The target is an HTH arsR-type domain-containing protein from Dermacoccaceae, possibly just one domain of it.

Target sequence: MADVFAALGHPTRMRVMTECGRAVRSTSQLQRSCAPISLPGMRKHLQVLEDAGLLRRTKVGRTVWCSAVPGSTDAAADYLLRLQSFWTDQLDSLANSLEK

Starting binder, an 81-residue minibinder: SDEEDDEFRRLGADMFEDVKSALEDAIEAGDDSIDSDDFVSSLAKKILSKHGFPGAPENSILFYFLKYQIRKMISILKKYL

Co-folded model of the target and the binder:
Amino acid sequence: MADVFAALGHPTRMRVMTECGRAVRSTSQLQRSCAPISLPGMRKHLQVLEDAGLLRRTKVGRTVWCSAVPGSTDAAADYLLRLQSFWTDQLDSLANSLEK
Amino acid sequence: SDEEDDEFRRLGADMFEDVKSALEDAIEAGDDSIDSDDFVSSLAKKILSKHGFPGAPENSILFYFLKYQIRKMISILKKYL
Repeated sequence: MADVFAALGHPTRMRVMTECGRAVRSTSQLQRSCAPISLPGMRKHLQVLEDAGLLRRTKVGRTVWCSAVPGSTDAAADYLLRLQSFWTDQLDSLANSLEK
Repeated sequence: SDEEDDEFRRLGADMFEDVKSALEDAIEAGDDSIDSDDFVSSLAKKILSKHGFPGAPENSILFYFLKYQIRKMISILKKYL
């Protein structure tokens, strides 16, 4: 859980996951479309995502293909939605108690 | 399960109370900087670290989520205090 939130806490990695959710992408495609960074820099981001279980890398010939792991963000998304609902309720209760 | 829901409620309530207590203390002390990004960021980092979300805080979606919630609570407290 915490690894997924940390892995998604960077704009480049968020963009990578958006692109890989649409289609399988090569490392060079991601490097060109997601951020003005070096290829080694992109590989570091991809490693963080793969270590968190969000991305899968597969080498076919000379090309490394990146795909989003299906369902890998579901638990994190559910946790965040439950946390948001809890905070909304508590903030509403706080505001009501203070309006008196 | 009921056990998971109870644990989640306790963790969420602990985070909420920690934020509330820190903001109330700062307001009582007359700290005019509670609206600043530095204050809100420092508090969010502290809360996330305490509740088992370590690492570089600016590299976490929860960091930005918590900053948003802290700013909402500040708005409420300043309106009525």

The site is helical and largely hydrophobic, combining target residues A2 to G9 with the stretch from Y79 to E99. All structures here are computed, as is every verdict on whether binding rises, falls or holds; nothing is measured. Mutations are always in the binder, and each mutant is compared with the parent, the best design so far.

## Mutant 1

Q: Binder L62 rests on target F5, and F65 on target L80, L83 and Q84. What does L62H/F65T do?

A: Predicted binding is essentially unchanged, so the parent stays. H62 shifts to target Y79 and T65 keeps only L83. Binder E58 and I61 reach target A6 and F5, perhaps compensating.

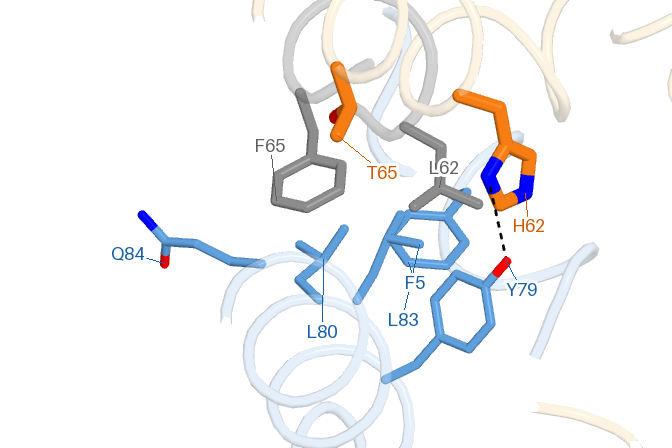
L62H/F65T near target F5, Y79 and L83, with old side chains gray, new ones orange and target residues blue. Here and below, any dashes link polar atoms that lie close in one sampled model; some don't hold up in repeat predictions, and the text doesn't count them.

## Mutant 2

Q: Binder A13 grazes target F86, while Y80 lies against target L98 and E99. How does A13M/Y80Q fare?

A: It comes out level in the prediction and is not kept. M13 packs against target F86 and Q80 retains L98, so a gain may offset a loss.

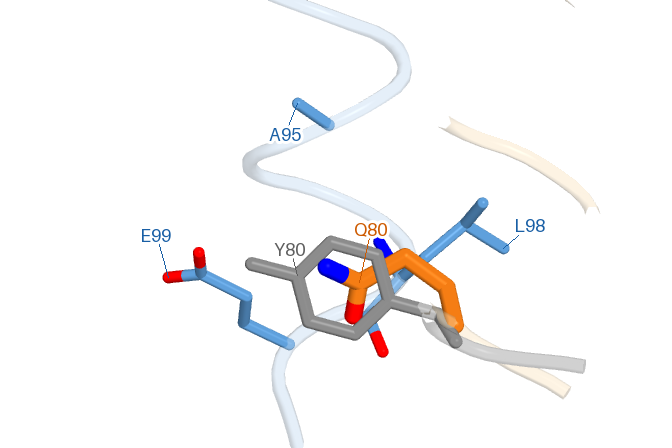
Y80Q beside target A95, L98 and E99.

## Mutant 3

Q: Binder M15 brushes target W87, L62 meets target F5, and I76 sits against target L91, L94 and A95. What about M15L/L62H/I76W?

A: It is far less likely to bind, by the model, and is dropped. No reliable pose emerges. Since L62H was tolerated in mutant 1, the suspect is tryptophan crowding the helix contact at 76, though this is not isolated.

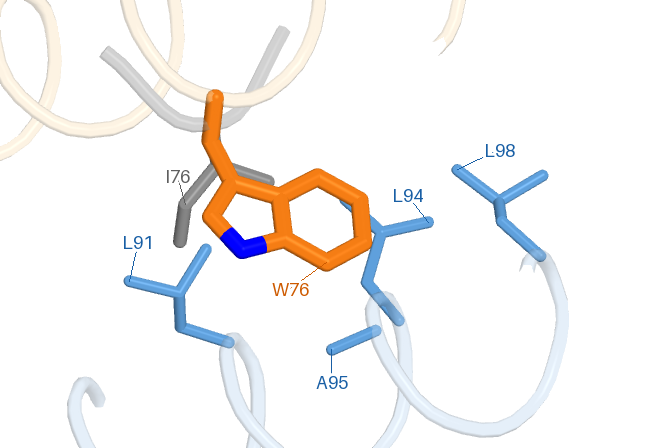
I76W near target L91, L94, A95 and L98.

## Mutant 4

Q: Binder G12 lies just within reach of target L83 and F86, and loop residue P57 has no lasting contact. What follows from G12S/P57N?

A: It is predicted to bind more tightly and becomes the parent. S12 packs against target F86, and N57 skims G9. Serine may fill a small gap and steady the first helix better than flexible glycine.

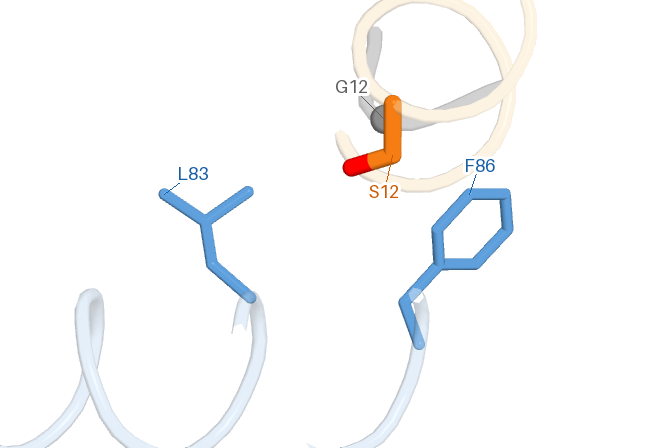
G12S beside target L83 and F86.

## Mutant 5

Q: Binder M15 only brushes target W87, and loop residue A56 has no settled partner. What does M15A/A56M do?

A: Predicted binding is improved, and both mutations carry forward. A15 still brushes target W87, while M56 reaches F5, plausibly burying more hydrophobic surface. Binder L11 gains packing on target L83 and a hydrogen bond to W87 involving the backbone, although binder D5 loses its salt bridge to target R82.

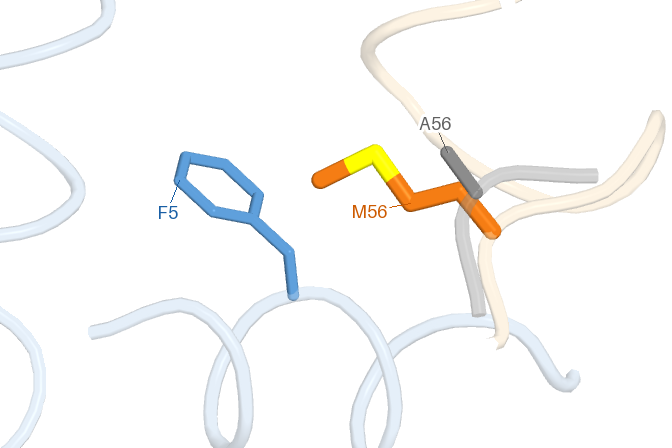
A56M beside target F5.

## Mutant 6

Q: Binder L11 contacts target Y79, L83 and W87; S12 meets target F86; F53 covers target A2, F5 and Y79. How does L11F/S12M/F53E compare?

A: It is expected to be a weaker binder and is set aside. M12 adds target L83, but F11 merely grazes Y79, and E53 hardly reaches M1 and A2. Lost hydrophobic packing at 11 and 53 probably outweighs the gain.

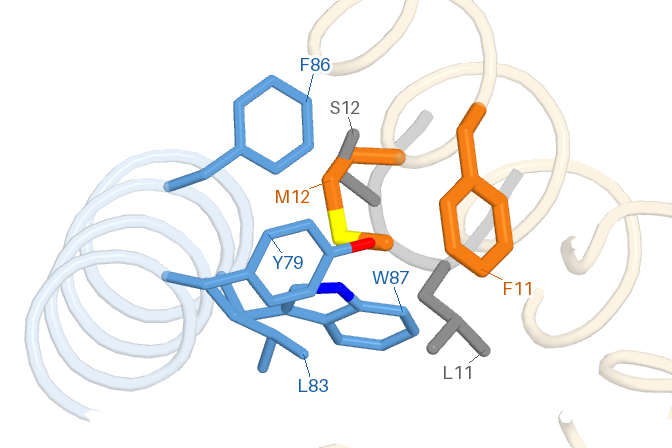
L11F/S12M near target Y79, L83, F86 and W87.

## Mutant 7

Q: Binder N59 leans on target P11, and I61, early in the third helix, on target F5 and L80. What happens with N59G/I61P?

A: It comes out ahead in the prediction and is the new parent. G59 skims target L8, G9 and H10, while P61 packs against F5 and L8. Glycine eases turns and proline suits helix starts, which may seat the loop better: binder M56 and N57 gain packing on target A2 and G9.

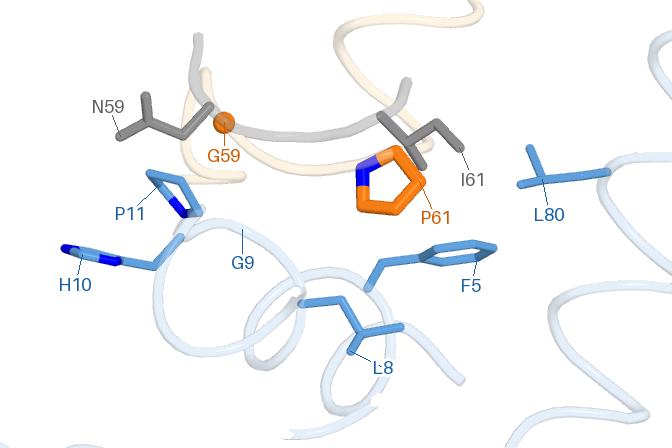
N59G/I61P near target F5, L8, G9 and P11.

## Mutant 8

Q: Binder L11 touches target Y79, L83 and W87, and L66 also meets target W87. What does L11T/L66M do?

A: It is predicted to bind more weakly, so the parent stands. M66 keeps target W87, but T11 has no stable contact. Threonine may be too short and polar for this patch, though L66M could contribute.

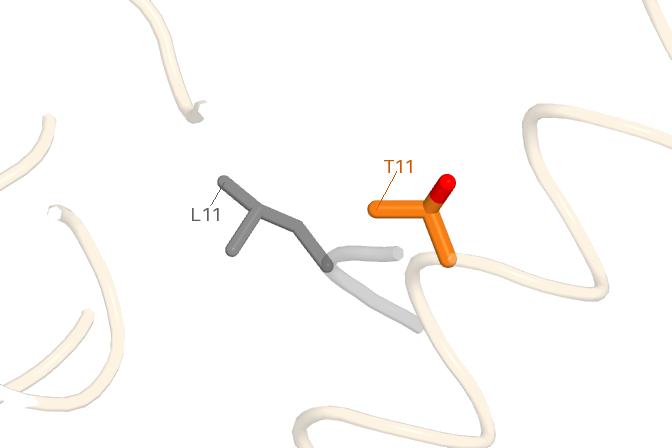
L11T, with the old binder laid onto the new pose and no target residue close enough to draw.

## Mutant 9

Q: Binder A13 now packs against target F86, and L66 against target W87. How does A13R/L66M fare?

A: Predicted binding is reduced, and the mutant is discarded. R13 only grazes target F86, M66 keeps W87, and binder L11 loses its packing on target Y79 and L83. Both mutants containing L66M loosen position 11, suggesting that methionine shifts the pose.

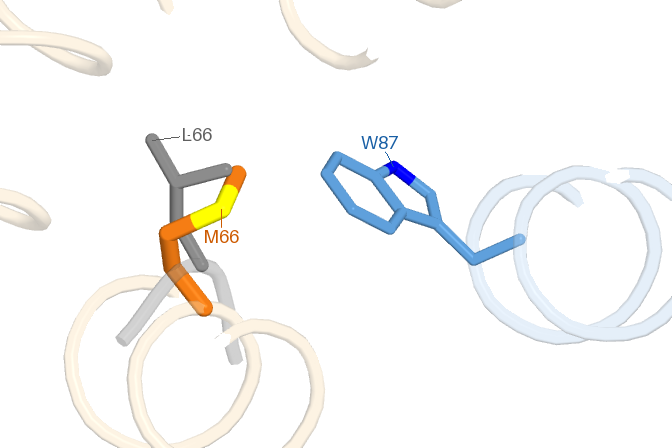
L66M beside target W87.

## Mutant 10

Q: Binder F16 spans target W87, Q90, L91 and L94, while M56 covers target A2, F5 and A6. What about F16H/M56L?

A: It comes out behind in the prediction and is not kept. H16 loses target L91 and L94, and L56 loses A2. Histidine, smaller and more polar than phenylalanine, probably suits those leucines poorly, but either mutation could be responsible.

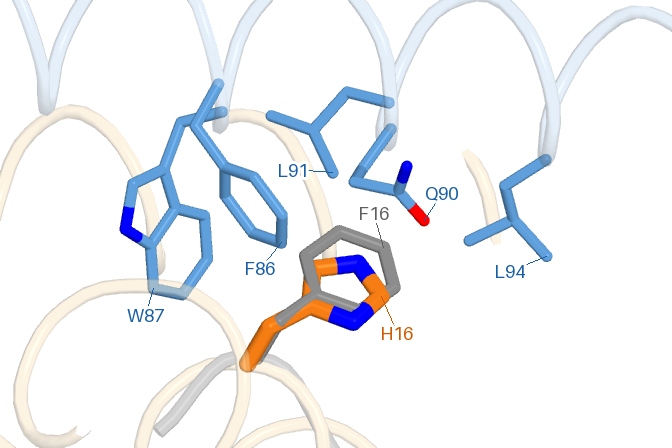
F16H among target W87, Q90, L91 and L94.

## Mutant 11

Q: Binder F16 has the same partners, and terminal L81 brushes target L98. What does F16W/L81V do?

A: The model rates it less likely to bind, so the parent remains. W16 adds target F86, but V81 loses touch, binder K20 leaves target L94, and the loop sheds contacts. The larger ring may nudge the binder out of position.

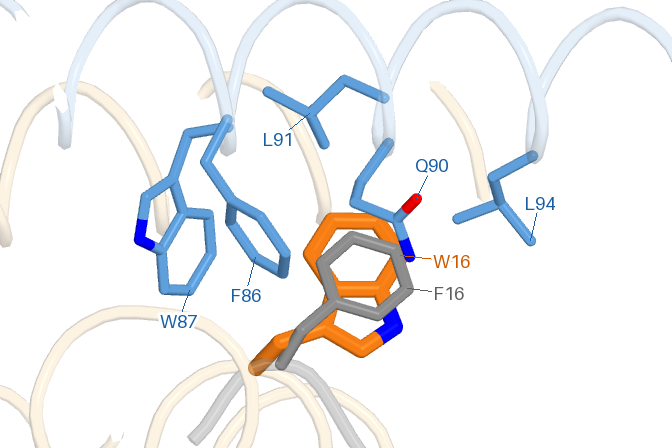
F16W among target F86, W87, Q90, L91 and L94.

## Mutant 12

Q: Binder A13 meets target F86, D38 has no regular contact, and N57 touches target G9 and hydrogen-bonds to the backbone of A6. What follows from A13R/D38E/N57P?

A: It is expected to be a stronger binder and becomes the parent. The restored P57 packs against target A6 and G9, R13 grazes F86, and E38 stays off the interface. Proline may stiffen the remodelled loop, though no mutation is isolated. With A13R present here too, L66M looks the likelier problem in mutant 9.

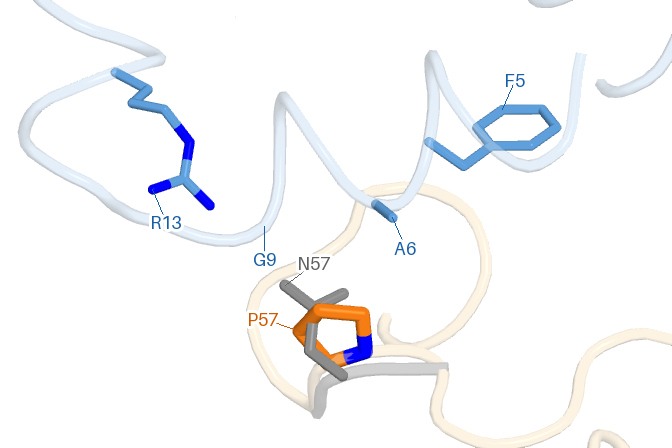
N57P near target F5, A6, G9 and R13.

## Mutant 13

Q: Neither binder D5 nor F39 has a persistent target contact. What does D5E/F39Y do?

A: Predicted binding holds about steady, and the parent stays. The longer E5 forms a salt bridge with target R82, while Y39 makes no contact. Water may compete with this charge pair, limiting its value.

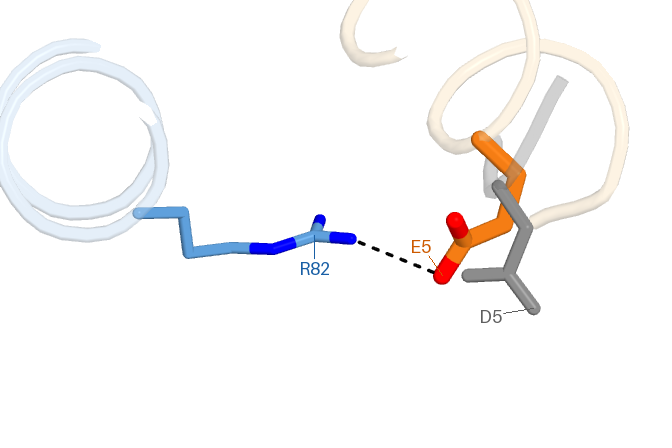
D5E beside target R82.

## Mutant 14

Q: Binder L62 rests on target F5, and L66 on target W87. How does L62V/L66F compare?

A: It roughly ties in the prediction and is not adopted. V62 adds target L80 and F66 adds L83, but binder L11 loses that same L83. Hydrophobic packing seems to be redistributed with little net gain.

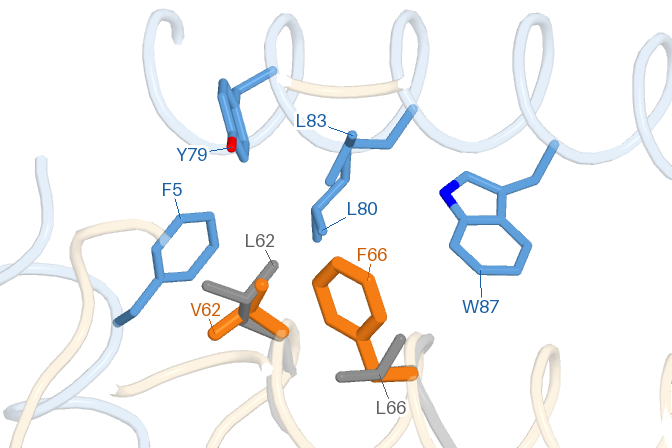
L62V/L66F near target F5, L80, L83 and W87.

## Mutant 15

Q: Binder V19 packs against target W87, and F53 against target A2 and Y79. What happens with V19A/F53W?

A: It is predicted to bind more weakly and is dropped. W53 keeps the same partners, whereas A19 hardly reaches target W87. Binder M73 moves from target L94 to W87, perhaps into a gap left by the shorter alanine.

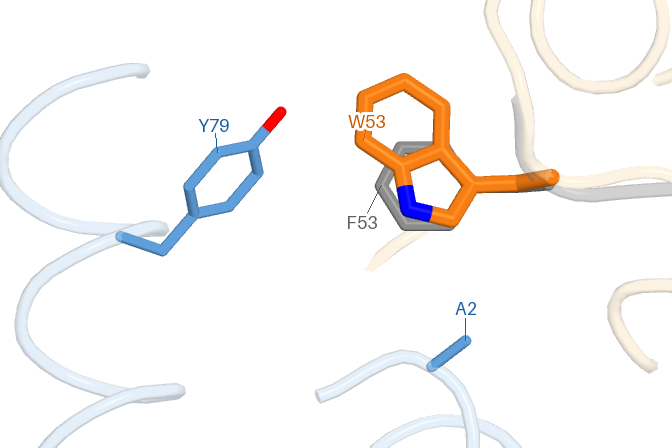
F53W beside target A2 and Y79.

## Mutant 16

Q: Binder E7 grazes target Y79, and F8 lies against target Y79 and R82. What about E7Y/F8Y?

A: Predicted binding is much the same, leaving the parent in place. Y7 makes a hydrogen bond involving the backbone with target Y79, while Y8 packs against R82 and L83. This edge of the site appears permissive.

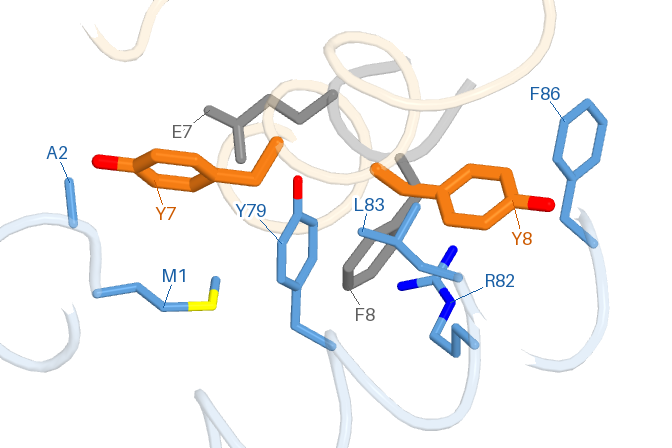
E7Y/F8Y near target Y79, R82, L83 and F86.

## Mutant 17

Q: Binder P61 meets target F5 and L8, and F65 spans target L80, L83, Q84 and W87. What does P61L/F65I do?

A: It is expected to be a weaker binder and is set aside. L61 and I65 each pack only against target L80. Because F65T was tolerated in mutant 1, losing proline may matter more, although that comparison involves a different parent.

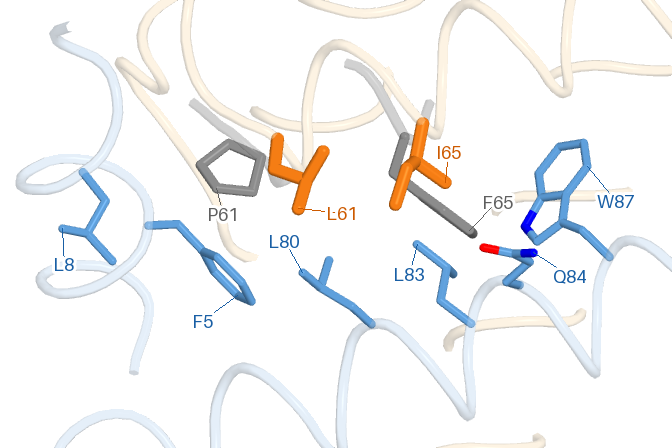
P61L/F65I near target F5, L8, L80, L83 and W87.

## Mutant 18

Q: Binder F8 contacts target Y79 and R82, and S12 target F86. How does F8L/S12K fare?

A: It is about as likely to bind, by the model, and is not kept. L8 only skims its former partners, while K12 packs against target L83 and F86. Lysine's long hydrocarbon stem may make up the loss.

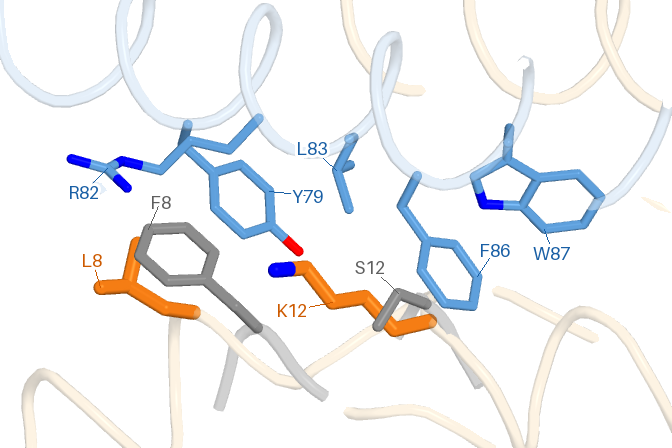
F8L/S12K near target Y79, R82, L83 and F86.

## The resulting design

The overall best is mutant 12, which carries G12S/A13R/M15A/D38E/A56M/N59G/I61P relative to the start. It is predicted to bind far more tightly than the starting binder, with a confidently modelled interface.

Final sequence: SDEEDDEFRRLSRDAFEDVKSALEDAIEAGDDSIDSDEFVSSLAKKILSKHGFPGMPEGSPLFYFLKYQIRKMISILKKYL

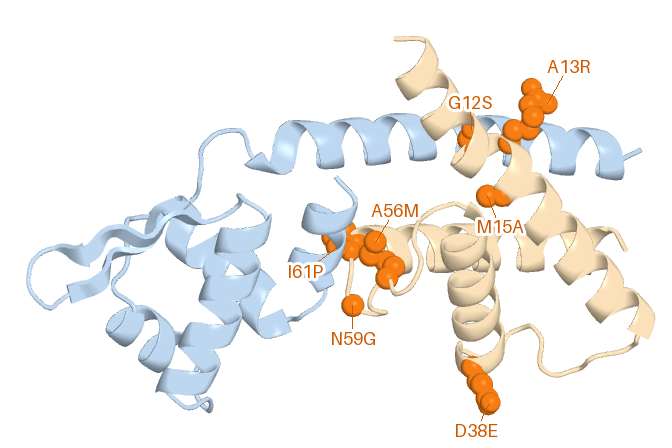
The final complex, with the target pale blue, the binder pale orange and side chains that differ from the start as orange spheres.

## What this target wants

The predictions favor hydrophobic coverage of both parts of the site, although mutations came in groups, so individual preferences are inferred. Along the target's L83 to L94 surface, they favor binder leucines at 11 and 66, a medium aromatic ring at 16 and valine at 19. Binder F65, M73 and I76 extend this packing, and S12 meets target F86.

At the target's N-terminal helix, they favor an aromatic residue at binder 53, methionine at 56, and a loop shaped by P57, G59 and P61, covering target A2, F5, A6, L8 and G9.

Binder positions 8, 62 and 80 appear tolerant, and a salt bridge to target R82 brings no clear predicted gain. The predictions argue against tryptophan at binder 16 and especially 76, polar replacements at 11, 16 or 53, phenylalanine at 11, alanine at 19, methionine at 66 and giving up P61.